The target is a PTS EIIA type-4 domain-containing protein from Bacteria candidate phyla, possibly just one domain of it: MIYGIFTGHSNFALNAVESVEKIIGVQDNYSIVSNKELSSEDIFKTFQDILTENVKELHVFIFIDFYGSSISLPSMRIKQMYDSKVTLVFGYNMPMLLDFFIHRDKKNPLELQSKLIEVGRMGIR

The starting design is an 84-residue minibinder: SLEFLKGFSEEERQRIWRKGRDGYRELEEAKSEKEILAVLKKLDEDELRALLEIVKRYTLPGKEEVVKLLKKEIERKKRREGRR

Here is the predicted structure of the unmutated complex.
């Protein structure tokens, strides 16, 4: 099982996952981290808490709304600490999220990462 | 876990989950325990269970206190309403 952490400014991640759940049903094994009123250090600690307390044995995909956002630095720190356990995806869209939830139980992390990137780019025309 | 949704139709699962999400958005704006309790009292047991799962998964200031109040209200509704 691959765990998902969806991150973004304001309600970006929340609304994206809500939209996914309206299409394919309520999903499990994910968290949403918004940077509302959170410092970079707060975001880092939130990721660390999720990885150590809630999903200790799972591979984790962290989706960041865009490269260079305020969430990027804490997510890269987490990747550096938990390297083989964490995959970062910068910039996501609805096709990517749909593909993640539909296929995460059928693919290893590298296969899934490659597929998500392809699907995301193909979803932009 | 989503076991509490087992046995509901997909339409009802979506309704229950939406009520949980609406509750979460109200909790983001709540400034006191009184305001938190007002949000919780409007929800039935299944809607509170959805809200609890959402609060556990999403960032929320004062999460630990909200979770405590949620668990108490779920138990209160369970005993008084007798729902299955």
């Amino acid at each position: 099982m691959i765990y998902g952490i969806f991150t973004g400014h304001s309600n970006f991640a929340l609304n994206a996952v809500e939209s996914v759940e309206k299409i394919i049903g309520v999903q499990d094994n994910y968290s949403i981290v918004s940077n509302k009123e959170l410092s970079s250090e707060d975001i880092f600690k939130t990721f660390q808490d999720i990885l150590t307390e809630n999903v200790k044995e799972l591979h984790v995909f962290i989706f960041i709304d865009f490269y260079g956002s305020s969430i990027s630095l804490p997510s890269m720190r987490i990747k550096q600490m938990y390297d083989s356990k964490v995959t970062l995806v910068f910039g996501y869209n609805m096709p990517m999220l749909l593909d993640f939830f539909i296929h995460r139980d059928k693919k290893n992390p590298l296969e899934l990462q490659s597929k998500l990137i392809e699907v995301g780019r193909m979803g932009i025309r | 876990s989503l076991e509490f949704l087992k046995g509901f139709s997909e339409e009802e699962r979506q309704r229950i989950w939406r009520k949980g999400r609406d509750g979460y958005r109200e909790l983001e704006e709540a400034k006191s325990e009184k305001e938190i309790l007002a949000v919780l009292k409007k929800l039935d047991e299944d809607e509170l269970r959805a809200l609890l799962e959402i609060v556990k998964r999403y960032t929320l200031p004062g999460k630990e206190e909200v979770v405590k109040l949620l668990k108490k209200e779920i138990e209160r509704k369970k005993r008084r309403e007798g729902r299955r």

All structures and outcomes here are computed, not measured.

The binder sits on two neighbouring surfaces. Its first helix faces a target helix, where Arg21 forms salt bridges with target Glu18 and Glu21, and Arg25 engages target Asn15 and Glu18. Binder Gln14 and Trp17 hydrogen-bond to target Glu21, Tyr24 rests on target Leu14, and Leu2 and Trp17 cover target Val26 in the adjoining loop. Binder Arg57, Tyr58 and Thr59 run along the target strand from Tyr30 to Ser34, pairing backbone to backbone with its Ile32. This design is the first running best.

Problem: With Arg21Met + Arg25Gly, is the binder predicted to hold the target more firmly?

Solution: No, far less firmly. Both first-helix arginines give up the charge that complements the target's glutamates, and no reliable bound arrangement emerges. Glycine may also destabilize the helix, but the two substitutions cannot be judged separately.

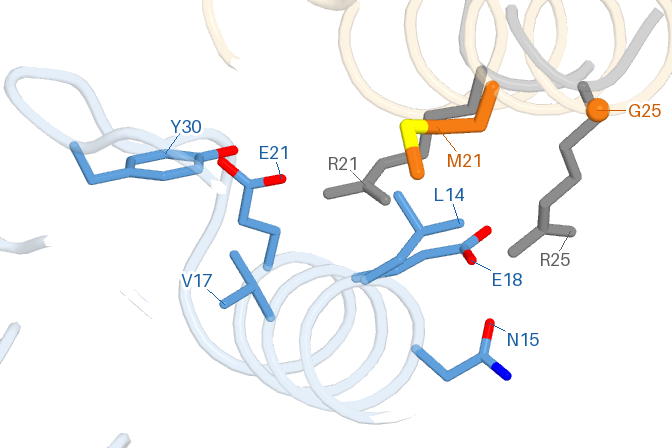
Arg21Met + Arg25Gly near target Asn15, Glu18 and Glu21, with old side chains gray, new ones orange and target residues blue. The close-ups each come from a single predicted structure, whose polar contacts are dashed; the discussion ignores those that don't recur across predictions.

Problem: Is the Arg25Tyr variant a predicted improvement over the running best?

Solution: No, it's a step backward. Tyrosine lies against target Leu14 and hydrogen-bonds to target Glu18, replacing arginine's salt bridge there and its hydrogen bond to target Asn15. Binder Tyr58 and Thr59 also lose contact with target Tyr30 and Val33, respectively. The added packing seems a poor trade for the charge.

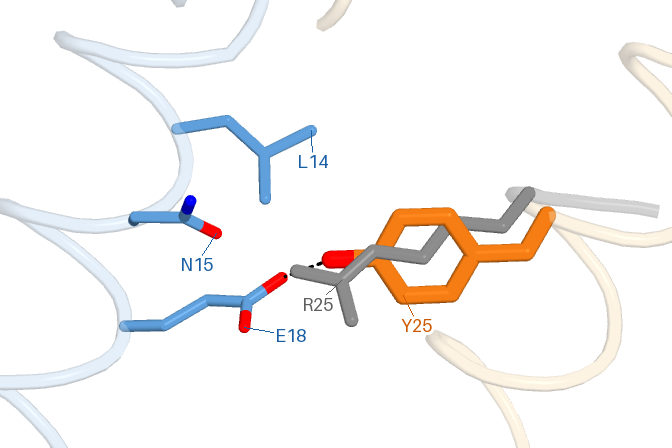
Arg25Tyr beside target Leu14, Asn15 and Glu18.

Problem: Good or bad for predicted binding: Arg57Leu?

Solution: Very bad. From the binder's third helix, Arg57 forms a salt bridge with target Asp28 and a hydrogen bond to the backbone of target Gln27. Leucine's side chain can do neither, which probably explains why the binder can no longer be placed with confidence.

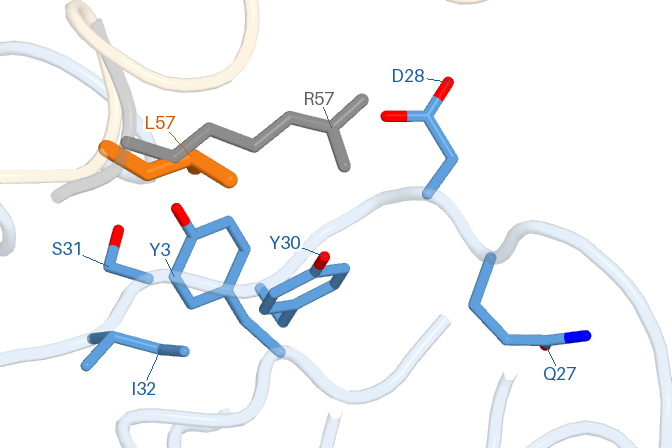
Arg57Leu laid onto the earlier design's pose, near target Gln27, Asp28 and Ile32.

Problem: Is a binder carrying Glu10Ile + Arg25Lys expected to hold on more firmly?

Solution: No, less firmly. Lysine keeps the salt bridge to target Glu18 but drops the hydrogen bond to target Asn15. Position 10, in the first helix, loses its faint touch on target Gly25 and Val26, and binder Leu2 leaves that valine. Arginine's branched tip may offer more than charge, though Glu10Ile could share the blame.

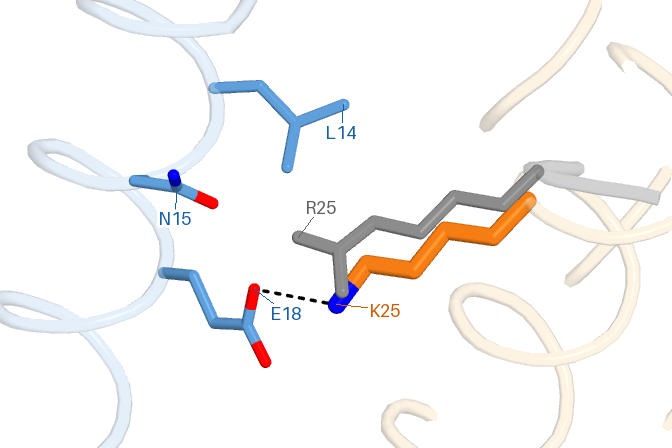
Arg25Lys with target Leu14, Asn15 and Glu18.

Problem: Does Leu2Ile + Tyr58Glu improve on the running best in modelled binding?

Solution: No, it's on par. Near the binder's N-terminus, Ile2 still lies against target Val26 and Asp28 and adds a backbone hydrogen bond to the latter. In the loop facing the strand, Glu58 keeps contact with target Ile32 but loses tyrosine's contacts with target Leu14 and Tyr30. Binder Arg57 gains a hydrogen bond to that Tyr30, while Thr59 loses its backbone pairing. Gains and losses may cancel, and the ring at 58 appears dispensable. Neither substitution is kept.

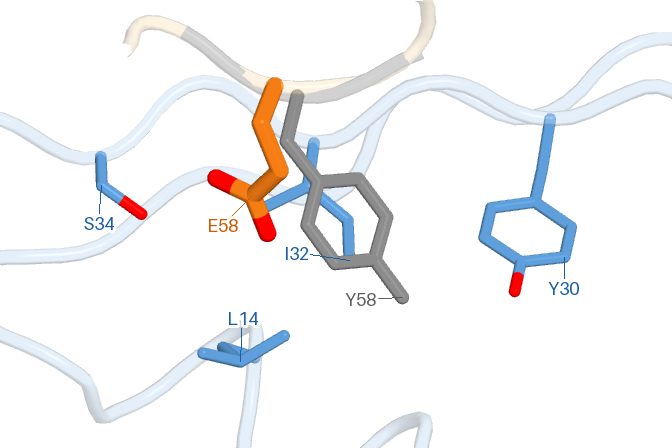
Tyr58Glu among target Leu14, Tyr30 and Ile32.

Problem: Good or bad for computed binding: Gln14Glu?

Solution: Bad. Glutamine's amide donates a hydrogen bond from the first helix to the backbone of target Glu21. Glutamate only grazes target Val26, and binder Leu2 loses its packing there. The likely cause is that a carboxylate cannot donate that bond and brings negative charge to an acidic surface.

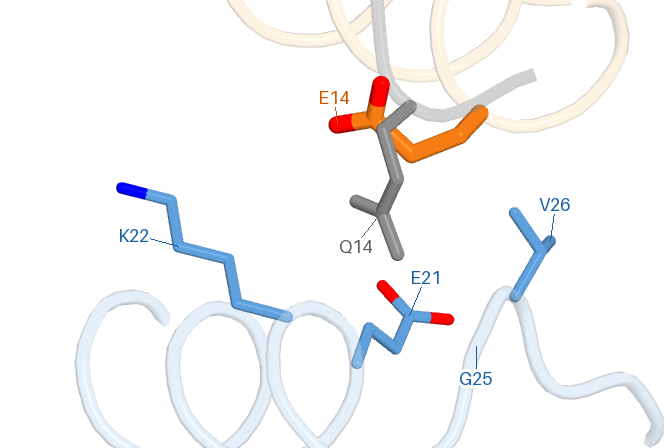
Gln14Glu near target Glu21, Lys22 and Val26.

Problem: With Leu5Tyr + Arg57Trp, is the predicted hold any firmer?

Solution: No, it is far weaker. Binder loop residue Leu5 only brushes target Val26, whereas Arg57 is tied to target Gln27 and Asp28. With aromatics at both positions, the binder finds no dependable placement. Given the Arg57Leu result, losing the arginine is the likelier cause.

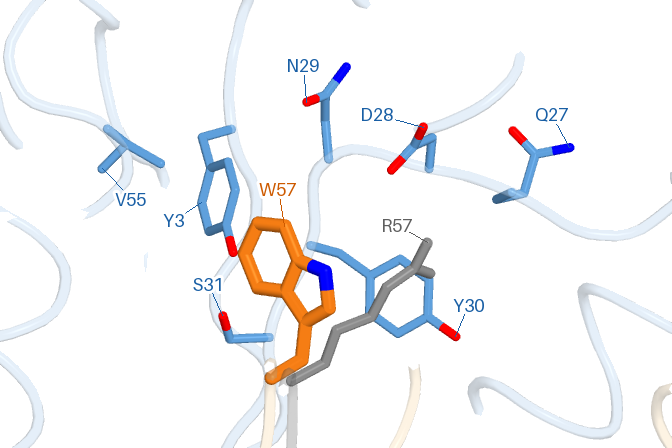
Arg57Trp laid onto the earlier design's pose, beside target Gln27, Asp28 and Tyr30.

Problem: Is the Trp17Tyr + Arg25His variant an improvement in predicted binding?

Solution: No, it's a large step backward. Trp17 both hydrogen-bonds to target Glu21 and covers target Val26, a geometry tyrosine may not match. Histidine is shorter than arginine and mostly neutral, so probably a poorer partner for target Glu18. The modelled complex is too uncertain to show which loss matters more.

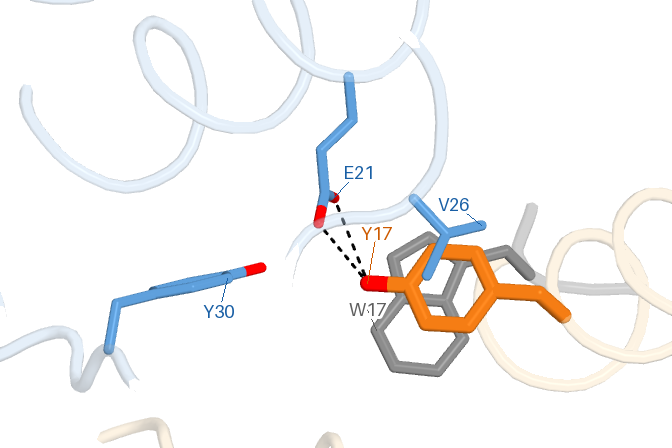
Trp17Tyr with target Glu21, Val26 and Tyr30.

Problem: Good or bad for expected binding: Leu2Phe + Glu10Lys?

Solution: Very bad. Leu2's packing against target Val26 and Asp28 disappears, and neither new residue makes lasting contact. Binder Gln14 and Arg57 lose their hydrogen bonds to the backbone of target Glu21, Gln27 and Ile32. New contacts, such as Arg57 with target Ser31 and Thr59 with target Thr46, suggest that the binder shifts, though either substitution could be responsible.

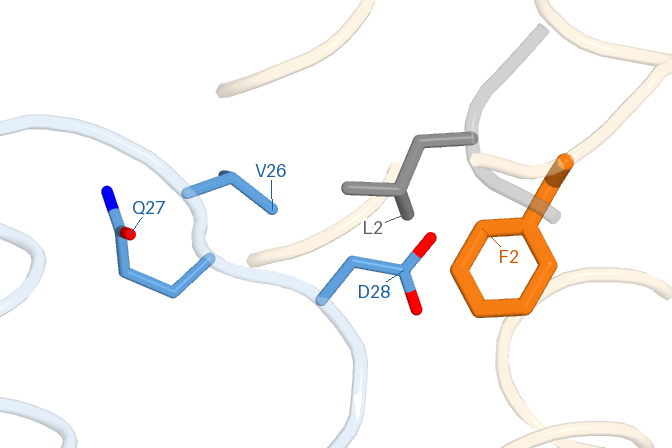
Leu2Phe beside target Val26, Gln27 and Asp28.

Problem: Given Arg21Leu + Leu40Ile, is the binder predicted to grip more firmly?

Solution: No, about as firmly as before. Leu21 still rests against target Glu18, without arginine's salt bridges, and binder Thr59 loses its packing on target Val33. Position 40, in the second helix, has no lasting target contact either way. Positive charge at 21 thus appears optional. The starting design remains the running best.

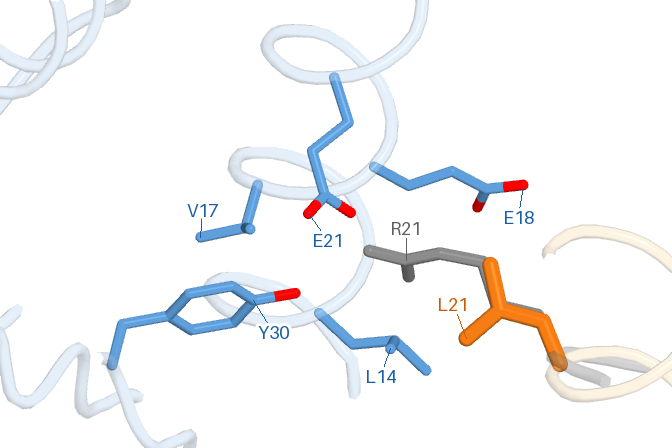
Arg21Leu near target Leu14, Glu18 and Glu21.

Problem: Is Arg21Glu + Arg25Trp a computed improvement over the running best?

Solution: No, it's a major setback, with no trustworthy bound structure. Glu21 on the binder would face the target's Glu18 and Glu21, plausibly turning attraction into repulsion. Tryptophan also cannot replace Arg25's salt bridge, so both substitutions may contribute.

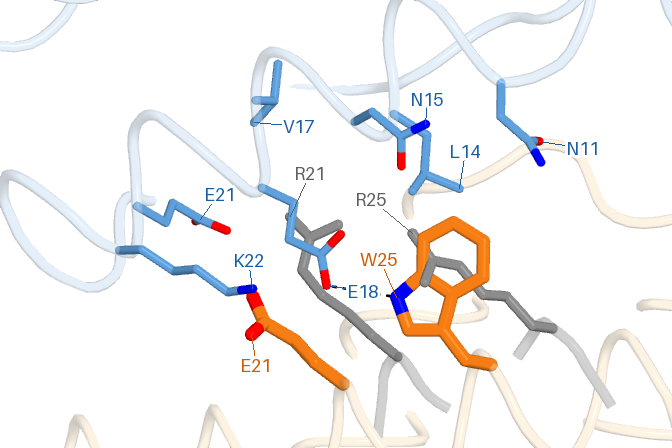
Arg21Glu + Arg25Trp with target Asn15, Glu18 and Glu21.

Problem: Good or bad for modelled binding: Glu10Leu + Arg21Glu?

Solution: Very bad. Arg25 is present this time, yet the binder again has no clear placement. Since Glu10 scarcely reaches the target, suspicion falls mainly on the acid that replaces Arg21 opposite the target's glutamates.

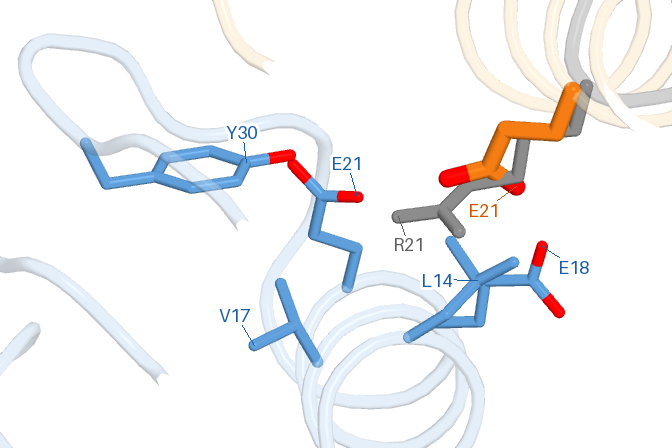
Arg21Glu beside target Glu18, Glu21 and Tyr30.

Problem: With Glu10Asp + Arg21Asp, is the binder expected to hold on more firmly?

Solution: No, far less firmly. Position 10 keeps its charge while position 21 reverses it, and the bound arrangement is again unresolved. As neutral leucine is tolerated at 21, repulsion is a better explanation than the missing salt bridges, although no variant tests an acid there alone.

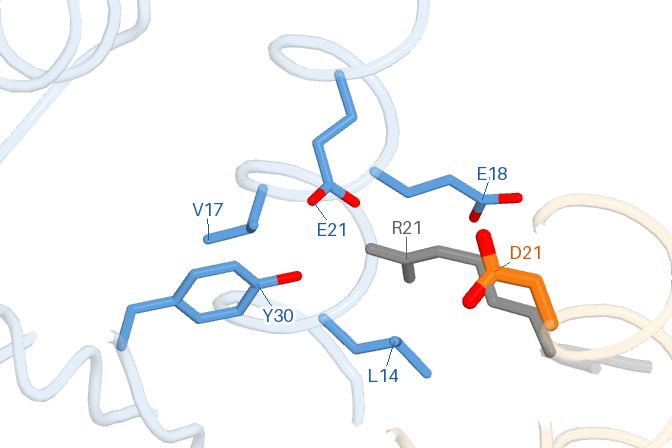
Arg21Asp near target Glu18, Glu21 and Tyr30.

Problem: Is the Tyr58Val variant a predicted improvement over the running best?

Solution: Yes, an improvement. Valine keeps the packing against target Ile32 and gives up target Leu14 and Tyr30. Binder Arg57 now hydrogen-bonds to that Tyr30, while Glu28 loses its salt bridge to target Lys36. The same Arg57 bond appears with Glu58 without a net gain, so it is unlikely to be the whole reason. A compact, nonpolar, beta-branched residue may better suit a segment that pairs with a strand. Tyr58Val is carried forward.

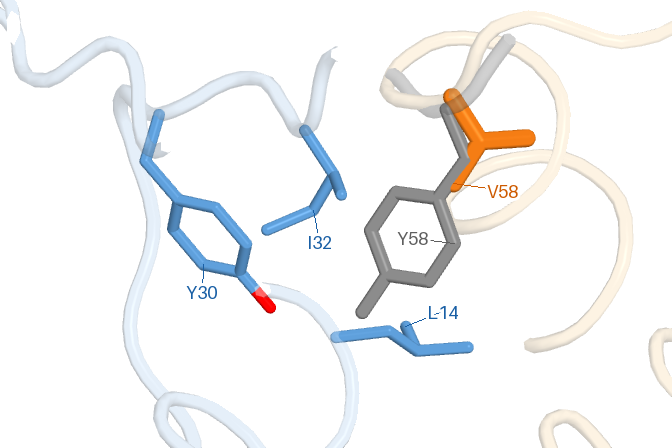
Tyr58Val among target Leu14, Tyr30 and Ile32.

Problem: Good or bad for predicted binding: Arg21Thr + Lys41Glu?

Solution: Neither good nor bad. In the running best, Arg21 lies against target Glu18, forms a salt bridge with target Glu21 and hydrogen-bonds to target Tyr30. Threonine merely grazes that Glu18, which now has the like-charged binder Asp22 nearby. Position 41, in the second helix, stays out of steady contact. The contacts do not explain why these losses cost so little. The pair is not kept.

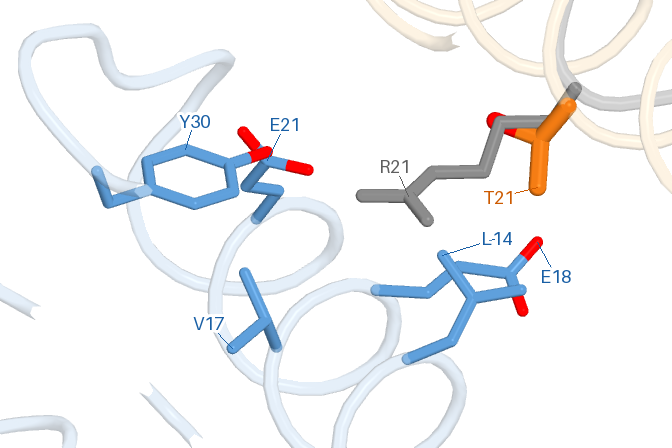
Arg21Thr with target Glu18, Glu21 and Tyr30.

Problem: With Glu28Gln + Pro61Lys, is the binder predicted to hold the target more firmly?

Solution: Yes, more firmly. In the first helix, Gln28 turns a glancing contact with target Asn11 into a hydrogen bond. In the binder's loop, Lys61 settles against target Glu37, which proline only skims. Both make the binder less negative, which may suit this acidic surface, but their shares are unknown. Both join the running best.

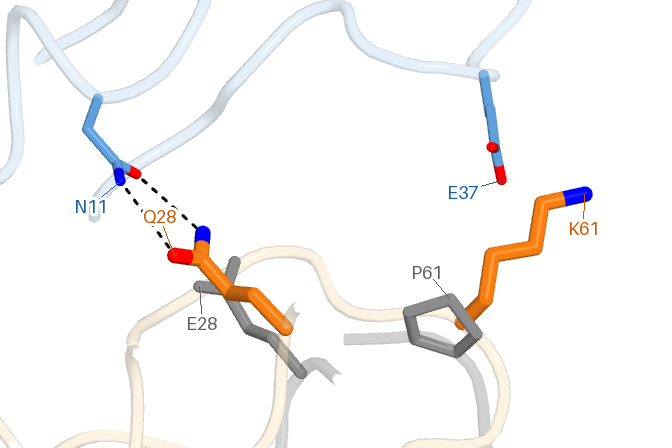
Glu28Gln + Pro61Lys beside target Asn11 and Glu37.

Problem: Does Arg18Gln + Arg21Thr improve on the running best in computed binding?

Solution: Yes, it's an improvement. Binder Arg18, in the first helix, has no stable target partner, whereas Gln18 hydrogen-bonds to target Glu18 and Lys22. Thr21 trades arginine's contacts for a light touch on target Leu14 and Glu18. Binder Arg25 gains packing on that leucine, Asp22 comes near that glutamate, and Val58 loses its packing on target Ile32. The earlier neutral result with Arg21Thr points toward Gln18, but the two may act together. Both are kept.

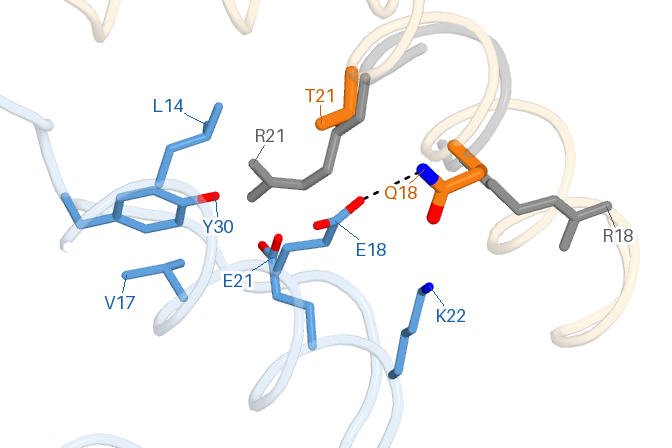
Arg18Gln + Arg21Thr near target Leu14, Glu18, Glu21 and Lys22.

The best design overall carries Arg18Gln + Arg21Thr + Glu28Gln + Tyr58Val + Pro61Lys. Its interface is confidently modelled, and its predicted binding is far better than the starting design's.

Its sequence is: SLEFLKGFSEEERQRIWQKGTDGYRELQEAKSEKEILAVLKKLDEDELRALLEIVKRVTLKGKEEVVKLLKKEIERKKRREGRR

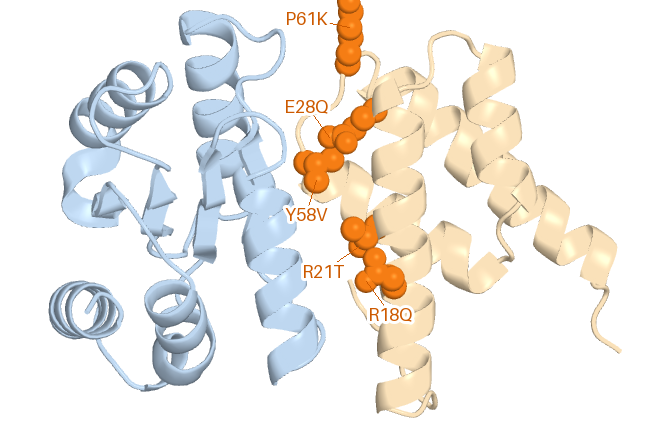
The whole final complex, with the target pale blue, the binder pale orange and the side chains that differ from the start as orange spheres.

Against this target, the predictions favor two arginines on the binder: Arg25 for target Asn15 and Glu18, and Arg57 for target Gln27, Asp28 and Tyr30. Every variant replacing either fares worse. They also favor keeping the backbone pairing of binder positions 57 and 59 with target Ile32, a hydrogen-bond donor at 14, and an aliphatic residue at 2 against target Val26. Binder Trp17 and Tyr24 supply further packing, though neither is tested alone.

The predicted gains come with valine at binder position 58 and, in paired substitutions, neutral amides at 18 and 28 and lysine at 61. Position 21 accepts leucine or threonine as well as arginine. The changes to avoid are acids at 14 or 21, facing the target's glutamates, and probably a bulky aromatic at 2.